Designing a minibinder against a bacterial DUF4911 domain-containing protein

Target sequence: MTQLLPHIKIETHESGRVFLVIDDYELFDFIDDYLAEKFEIFSESRTSKEREGGEVISLYFPIGVTVEQVSGAISSLSAAEVEEIYRLNNG

Starting binder: NKLKRRRRKVEFLVKAREKGPLKYVIMKAQNIAFYVKRNYGNSKNPKVRELAKELIELLDELIKNAEKADLEYYAKEIKEYFEKIDKLLQ

The two are predicted to dock like this:
Amino acid sequence: MTQLLPHIKIETHESGRVFLVIDDYELFDFIDDYLAEKFEIFSESRTSKEREGGEVISLYFPIGVTVEQVSGAISSLSAAEVEEIYRLNNG
Amino acid sequence: NKLKRRRRKVEFLVKAREKGPLKYVIMKAQNIAFYVKRNYGNSKNPKVRELAKELIELLDELIKNAEKADLEYYAKEIKEYFEKIDKLLQ
Repeated sequence: MTQLLPHIKIETHESGRVFLVIDDYELFDFIDDYLAEKFEIFSESRTSKEREGGEVISLYFPIGVTVEQVSGAISSLSAAEVEEIYRLNNG
Repeated sequence: NKLKRRRRKVEFLVKAREKGPLKYVIMKAQNIAFYVKRNYGNSKNPKVRELAKELIELLDELIKNAEKADLEYYAKEIKEYFEKIDKLLQ
């Protein structure tokens, strides 16, 4: 599991699917739209888990989407942008 | 902020119809329904609660018929529901 930005980690599932782990619902919602709109990288499913500090979202991409594609797209965001969205929900 | 992201959701749903695969469209509709339930399902305004329920039913219909749905029709109807909710919450 690799940290890409604050609150955003990337993994590869046993199935070969790449997924993001995002520890805030509003941040997840923004990231999902951002990847689809700007990069045409479309997710196929999400799971969520309640834990201390709030909801954690795992956002899955179909087979064929690579770590490099997703991480490259996420790298176009700054840590400051991500923290701003996170604070809207948690500050 | 939340208002800006809601407007982008509606605009993006229309664009997703043109570019997105069926699974993404279904997941997007499910996410919008969840958003509506989370933000408006327990509104103090009974008309907002009624509109939220109707919008969720519309999204459920889209999900069930996604393969054959007239996505332009659904995108327009979803936008109109959000506009009505906005006016009531002003």

Every structure and binding outcome here was computed, and none was measured.

1. The first step changed the binder's F to L at position 12, in helix 1, and P to L at position 21, in a loop. F12 had rested against target A36 and E37, and P21 against target F42. The model suggested that the pair enhanced recognition of the target, and it became the baseline, the design on which further edits were made. Both leucines kept the old contacts, while binder L12, R8 and K9 also reached target D33. A smaller side chain at 12 may have let the helix settle closer, though neither edit was tested alone.

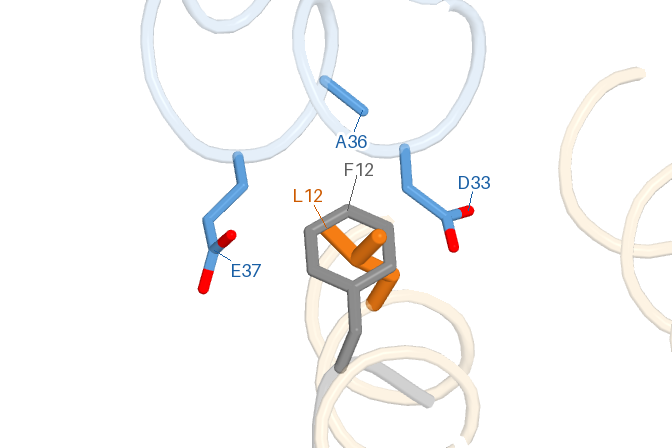
F to L at position 12, with the old side chain gray, the new one orange, and target D33, A36 and E37 blue. These views use one predicted model apiece and draw its polar contacts as dashes; only those that persist from model to model count as bonds in the text.

2. K to Y at position 28, in helix 2, replaced a lysine that formed salt bridges with target D32 and D33. Versus the baseline, the variant was predicted to bind worse and was dropped. The tyrosine hydrogen-bonded to target E37, and the binder shifted. A neutral ring probably could not replace a positive charge beside these aspartates.

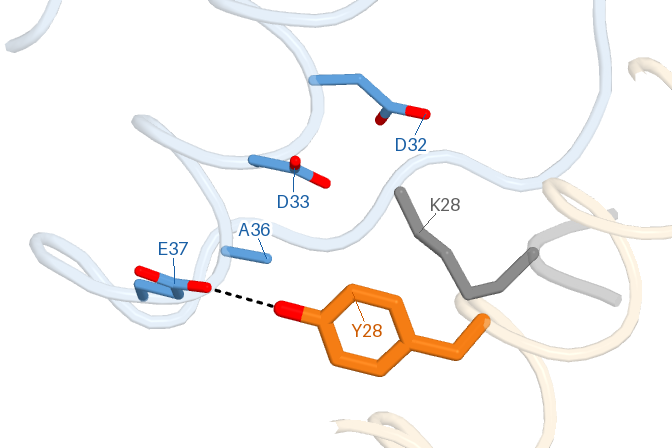
K to Y at position 28, with target D32, D33, A36 and E37.

3. K to R at position 9, in helix 1, altered a residue paired with target D29 and D33. With arginine in place, the binder underperformed the baseline in the prediction, so lysine stayed. R9 bridged only to D29, and binder R8 stopped packing against D33. Since the charge was unchanged, the larger, flat end of arginine may have fitted less well.

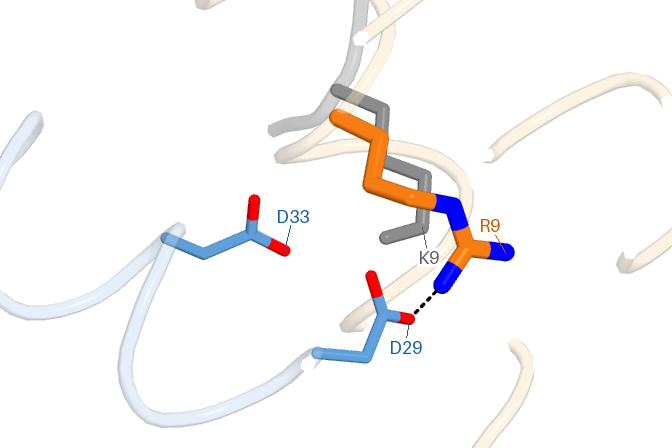
K to R at position 9, with target D29 and D33.

4. This step combined K to G at position 19, L to R at position 21 and Y to R at position 24, spanning the turn from helix 1 to helix 2. All three old residues had touched target F42; K19 also paired with target E40, and Y24 met target A36 and S43. I judged the set a heavy loser for predicted binding, and it was discarded. The binder could no longer be placed reliably on the target. Stripping the nonpolar cover from F42 was a plausible cause.

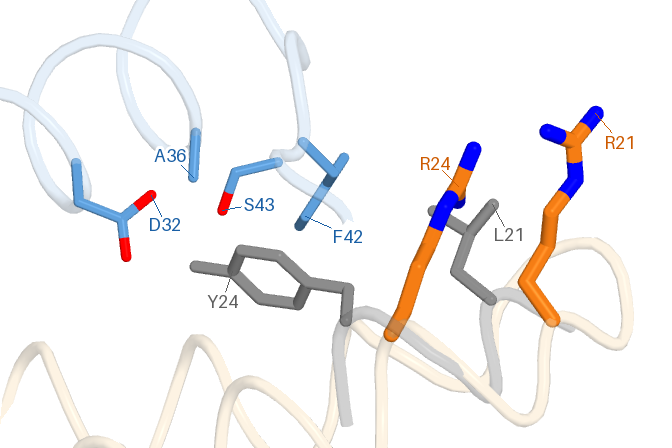
Y to R at position 24 and L to R at position 21, with target D32, A36, F42 and S43.

5. K to Q at position 9 put a neutral amide where lysine had bridged to target D29 and D33. With this edit, the modelled association seemed to improve greatly, giving a new baseline. Q9 hydrogen-bonded to both aspartates and lay against D33. Binder R5 traded its salt bridge with target E26 for one with D33, and gained contacts with the D29 backbone and target F30, while binder R8 lost some packing. The shorter, uncharged glutamine may have satisfied the aspartates while letting R5 approach.

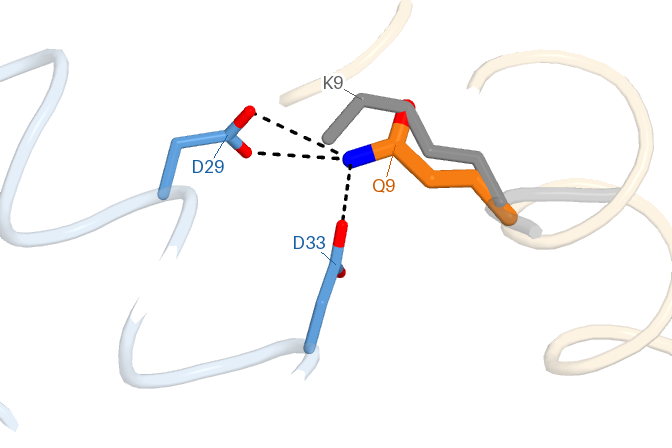
K to Q at position 9, with target D29 and D33.

6. N to T at position 31, in helix 2, came with E to K at position 50, in helix 3. N31 had touched target F28 and made a hydrogen bond to target R46 and a backbone one to target Y25; E50 had no lasting target contact. The computed verdict on the pair was probable impairment, and it was set aside. T31 kept only F28, K50 made no steady contact, and binder M27 lost target S43. The missing hydrogen bonds may have mattered here, but so may the charge reversal.

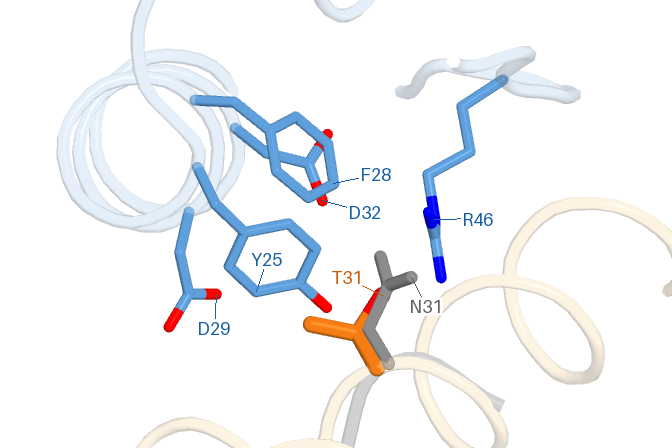
N to T at position 31, with target Y25, F28, D29, D32 and R46.

7. V to A at position 36, in helix 2, was paired with E to K at position 50. Neither old residue touched the target consistently. The model suggested that these edits strongly hindered recognition, so the baseline stood. The new residues made no steady contacts either, leaving the result unexplained by the interface. Poorer packing within the binder was one possibility.

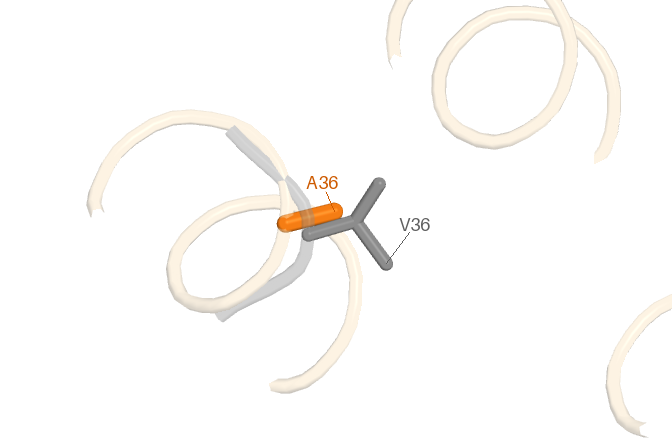
V to A at position 36, with no target residue near enough to draw.

8. Next came R to N at position 6, Q to H at position 9 and M to Y at position 27. In helix 1, R6 had paired with target D29, and Q9 had bonded to D29 and D33. In helix 2, M27 had lain on target S43, S45, R46 and L59. Versus the baseline, the variant was predicted to bind far worse and was rejected. Y27 made broad contact, including a hydrogen bond to target D32, but N6 and H9 both lost D29, and binder R5 lost its bond to that residue's backbone. The losses around D29 may have outweighed anything tyrosine added.

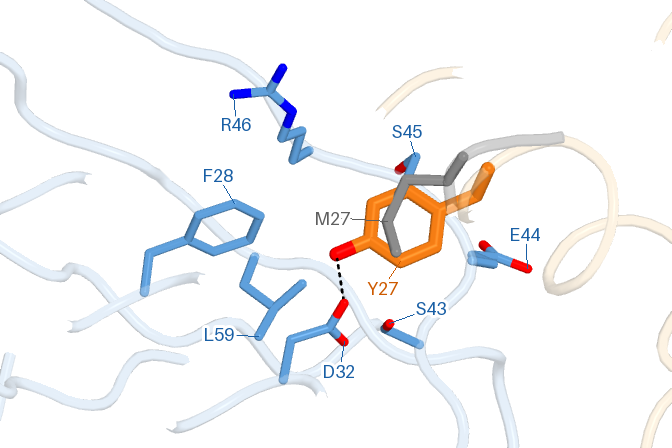
M to Y at position 27, with target F28, D32, S43, E44, S45, R46 and L59.

9. R to Y at position 6 was the sole edit, replacing the arginine that bridged to target D29. With tyrosine in place, the binder fell far short of the baseline in predicted binding, and arginine was retained. Y6 found no stable partner. Binder K28 gained a bridge to D29, and R8 gained packing on target E37, apparently without compensating. This suggested that the charge pair made from position 6 was important.

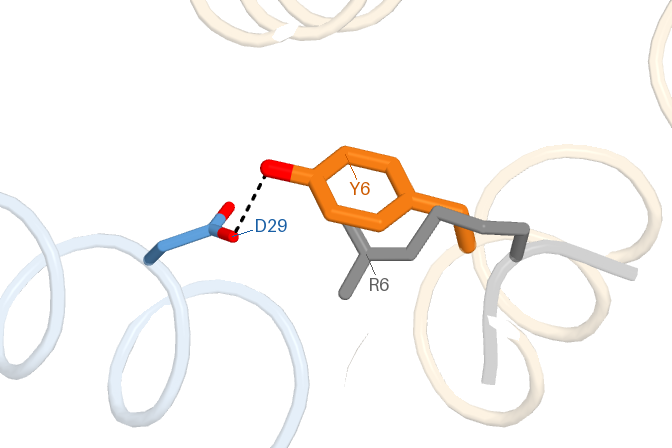
R to Y at position 6, with target D29.

10. Helix 1 received Q to K at position 9, L to F at position 12 and K to E at position 15. Q9 had bonded to target D29 and D33, L12 had touched target D33, A36 and E37, and K15 had engaged target E40 and F42. I counted the trio a large loss for expected binding, and it was not kept. K9 bridged to both aspartates and F12 traded D33 for F42, while E15 held no contact and binder R6 lost D29. Undoing the glutamine edit probably hurt, as step 5 implied, and E40 may have repelled the new glutamate.

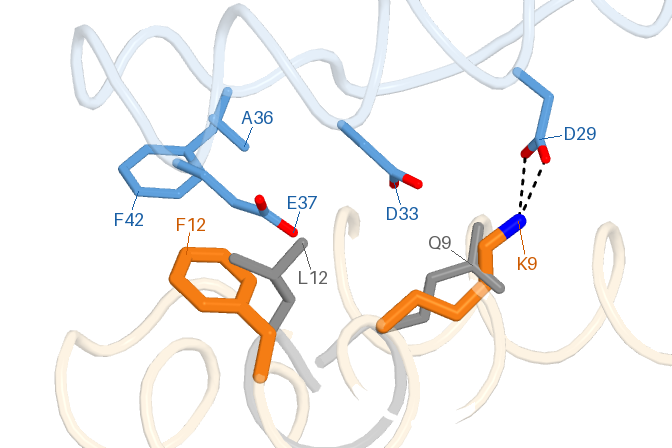
L to F at position 12 and Q to K at position 9, with target D29, D33, A36, E37 and F42.

11. E to K at position 77 reversed a charge in helix 4, at a site with no regular target contact. With this edit, the predicted association seemed to deteriorate, so glutamate stayed. K77 likewise found no partner on the target, and the contacts offered no explanation.

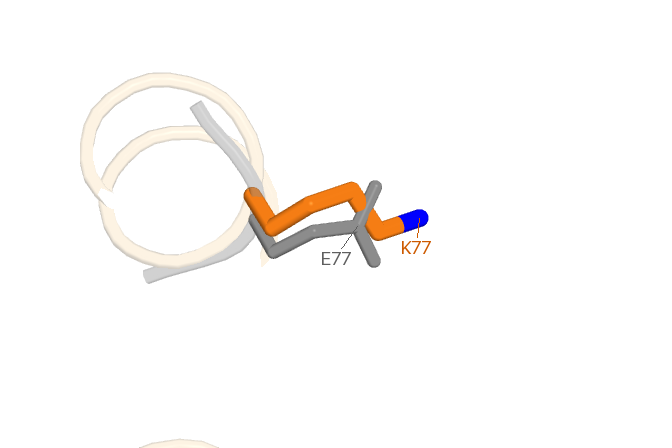
E to K at position 77, with no target residue close enough to show.

12. L to R at position 12 accompanied Y to I at position 24. L12 had sat against target D33, A36 and E37, and Y24 against target A36, F42 and S43. The prediction for this pair on the target was probable severe impairment, and it was abandoned. No dependable bound arrangement emerged. Both old residues had covered A36, so disrupted packing there was a possible reason, despite arginine's favorable charge.

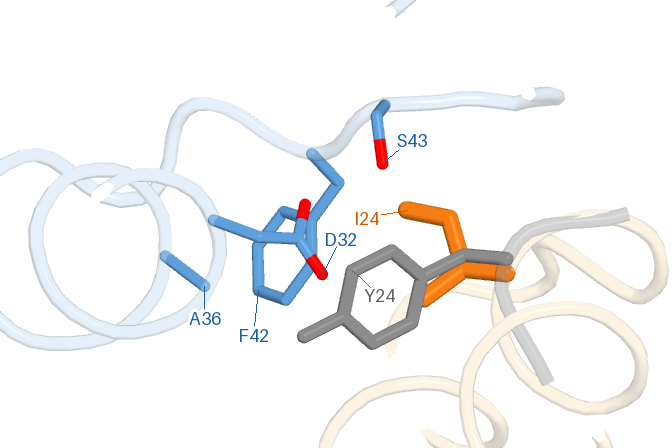
Y to I at position 24, laid onto the earlier design's pose, with target D32, A36, F42 and S43.

13. This step made R to K at position 5, in helix 1, and Y to F at position 24. R5 had bridged to target D29 and D33, bonded to the D29 backbone and touched target F30; Y24 had met target A36, F42 and S43. The model suggested that the pair hindered recognition, and the baseline remained. F24 preserved the ring's contacts, whereas K5 kept only the D29 salt bridge, and binder M27 lost S43. Lysine's more limited hydrogen bonding was a likely cause, although the missing tyrosine hydroxyl could not be excluded.

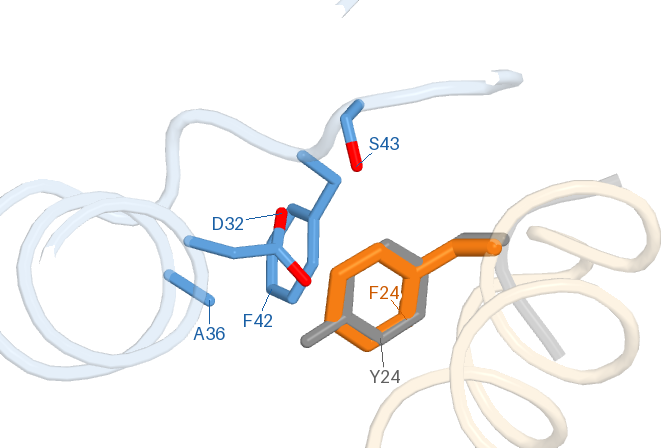
Y to F at position 24, with target D32, A36, F42 and S43.

14. V to L at position 25 and N to T at position 31, both in helix 2, joined E to I at position 83, in helix 4. Only N31 had steadily engaged the target, at Y25, F28 and R46. Versus the baseline, this variant was predicted to bind better, and all three edits were carried forward. T31 again touched only F28, and L25 and I83 had no persistent target partners. Binder R8 gained packing on target E37, while binder R5, K15 and A16 each lost some. The contacts did not explain the gain, which may have arisen within the binder's fold. The hydrogen bonds of N31 appeared dispensable in this setting.

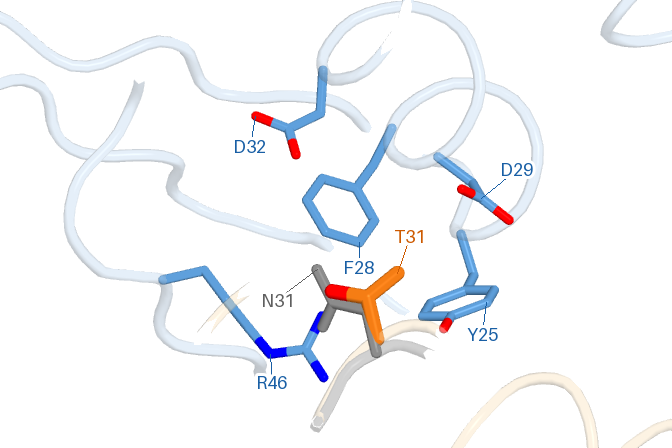
N to T at position 31, with target Y25, F28, D29, D32 and R46.

15. R to Y at position 6, Y to N at position 24 and M to Y at position 27 were made together. R6 had paired with target D29, Y24 had covered target F42 and S43, and M27 had lain along target S45 and R46. With these in place, the modelled binder greatly underperformed the baseline, which was kept. Its placement was too uncertain to assign contacts. The edit at 6 had been costly alone in step 9, and removing the ring at 24 may have added to the damage.

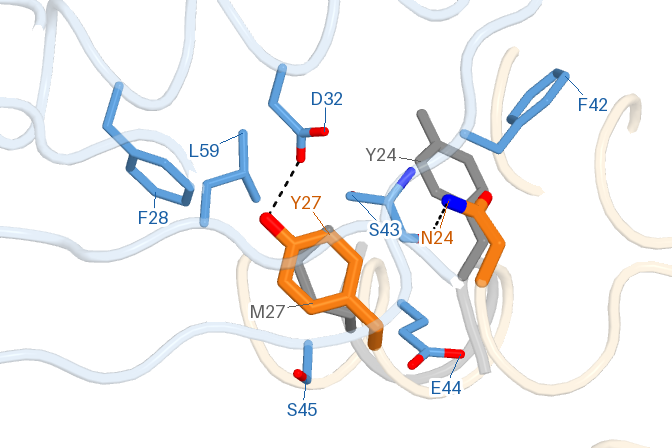
M to Y at position 27 and Y to N at position 24, with target F28, D32, F42, S43, E44, S45 and L59.

16. Y to V at position 24 and Y to A at position 35 replaced two rings in helix 2. Y24 had rested on target F42 and S43, while Y35 only grazed target E26 and D29. I rated the pair a major loser for predicted binding, and it was rejected. The model found no trustworthy way to seat the binder. Valine was perhaps too short to cover F42, though the edit at 35 could also have contributed.

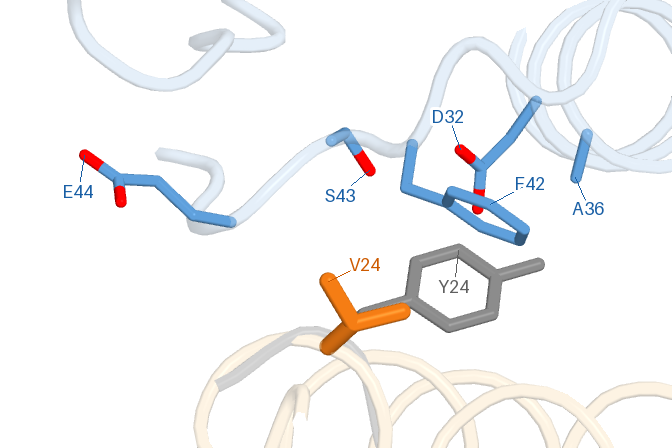
Y to V at position 24, with target D32, A36, F42, S43 and E44.

The best design came from step 14 and was predicted to bind far better than the start, with a confidently modelled interface. It differed from the start by Q9, L12, L21, L25, T31 and I83.

Final binder: NKLKRRRRQVELLVKAREKGLLKYLIMKAQTIAFYVKRNYGNSKNPKVRELAKELIELLDELIKNAEKADLEYYAKEIKEYFIKIDKLLQ

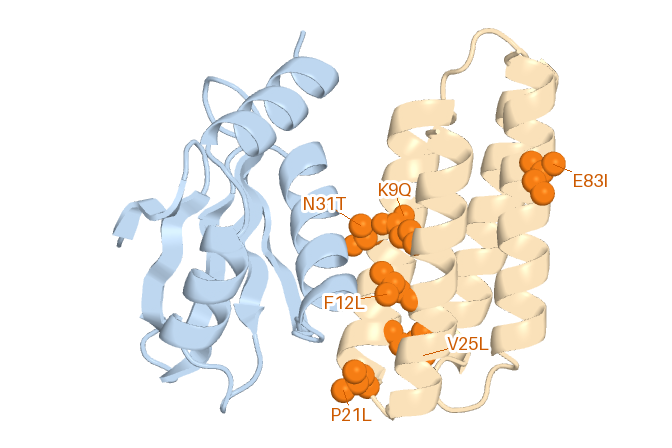
The whole final complex, with the target pale blue, the binder pale orange and side chains that differ from the start as orange spheres.

Against the target's acidic helix, the predictions favored arginines at binder positions 5, 6 and 8 and lysine at 28, which together met target D29, D32, D33 and E37. Charge alone was not enough: position 9 did best with a neutral glutamine that hydrogen-bonded to D29 and D33. Binder lysines 15 and 19 paired with target E40, and lysine 23 with target E44.

The favored design also supplied nonpolar packing. It placed leucine at 12 against target A36, leucine at 21 and an aromatic ring at 24 against target F42, and methionine at 27 along target S45 and R46. Binder T31 and F34 met target F28 and Y25, respectively.

The predictions argued against tyrosine in place of the positive charges at 6 or 28, lysine or arginine at 9, and lysine at 77. Every variant without an aromatic residue at 24 lacked a reliable bound structure, although each carried other edits too. Positions away from the interface could not be assumed free to change.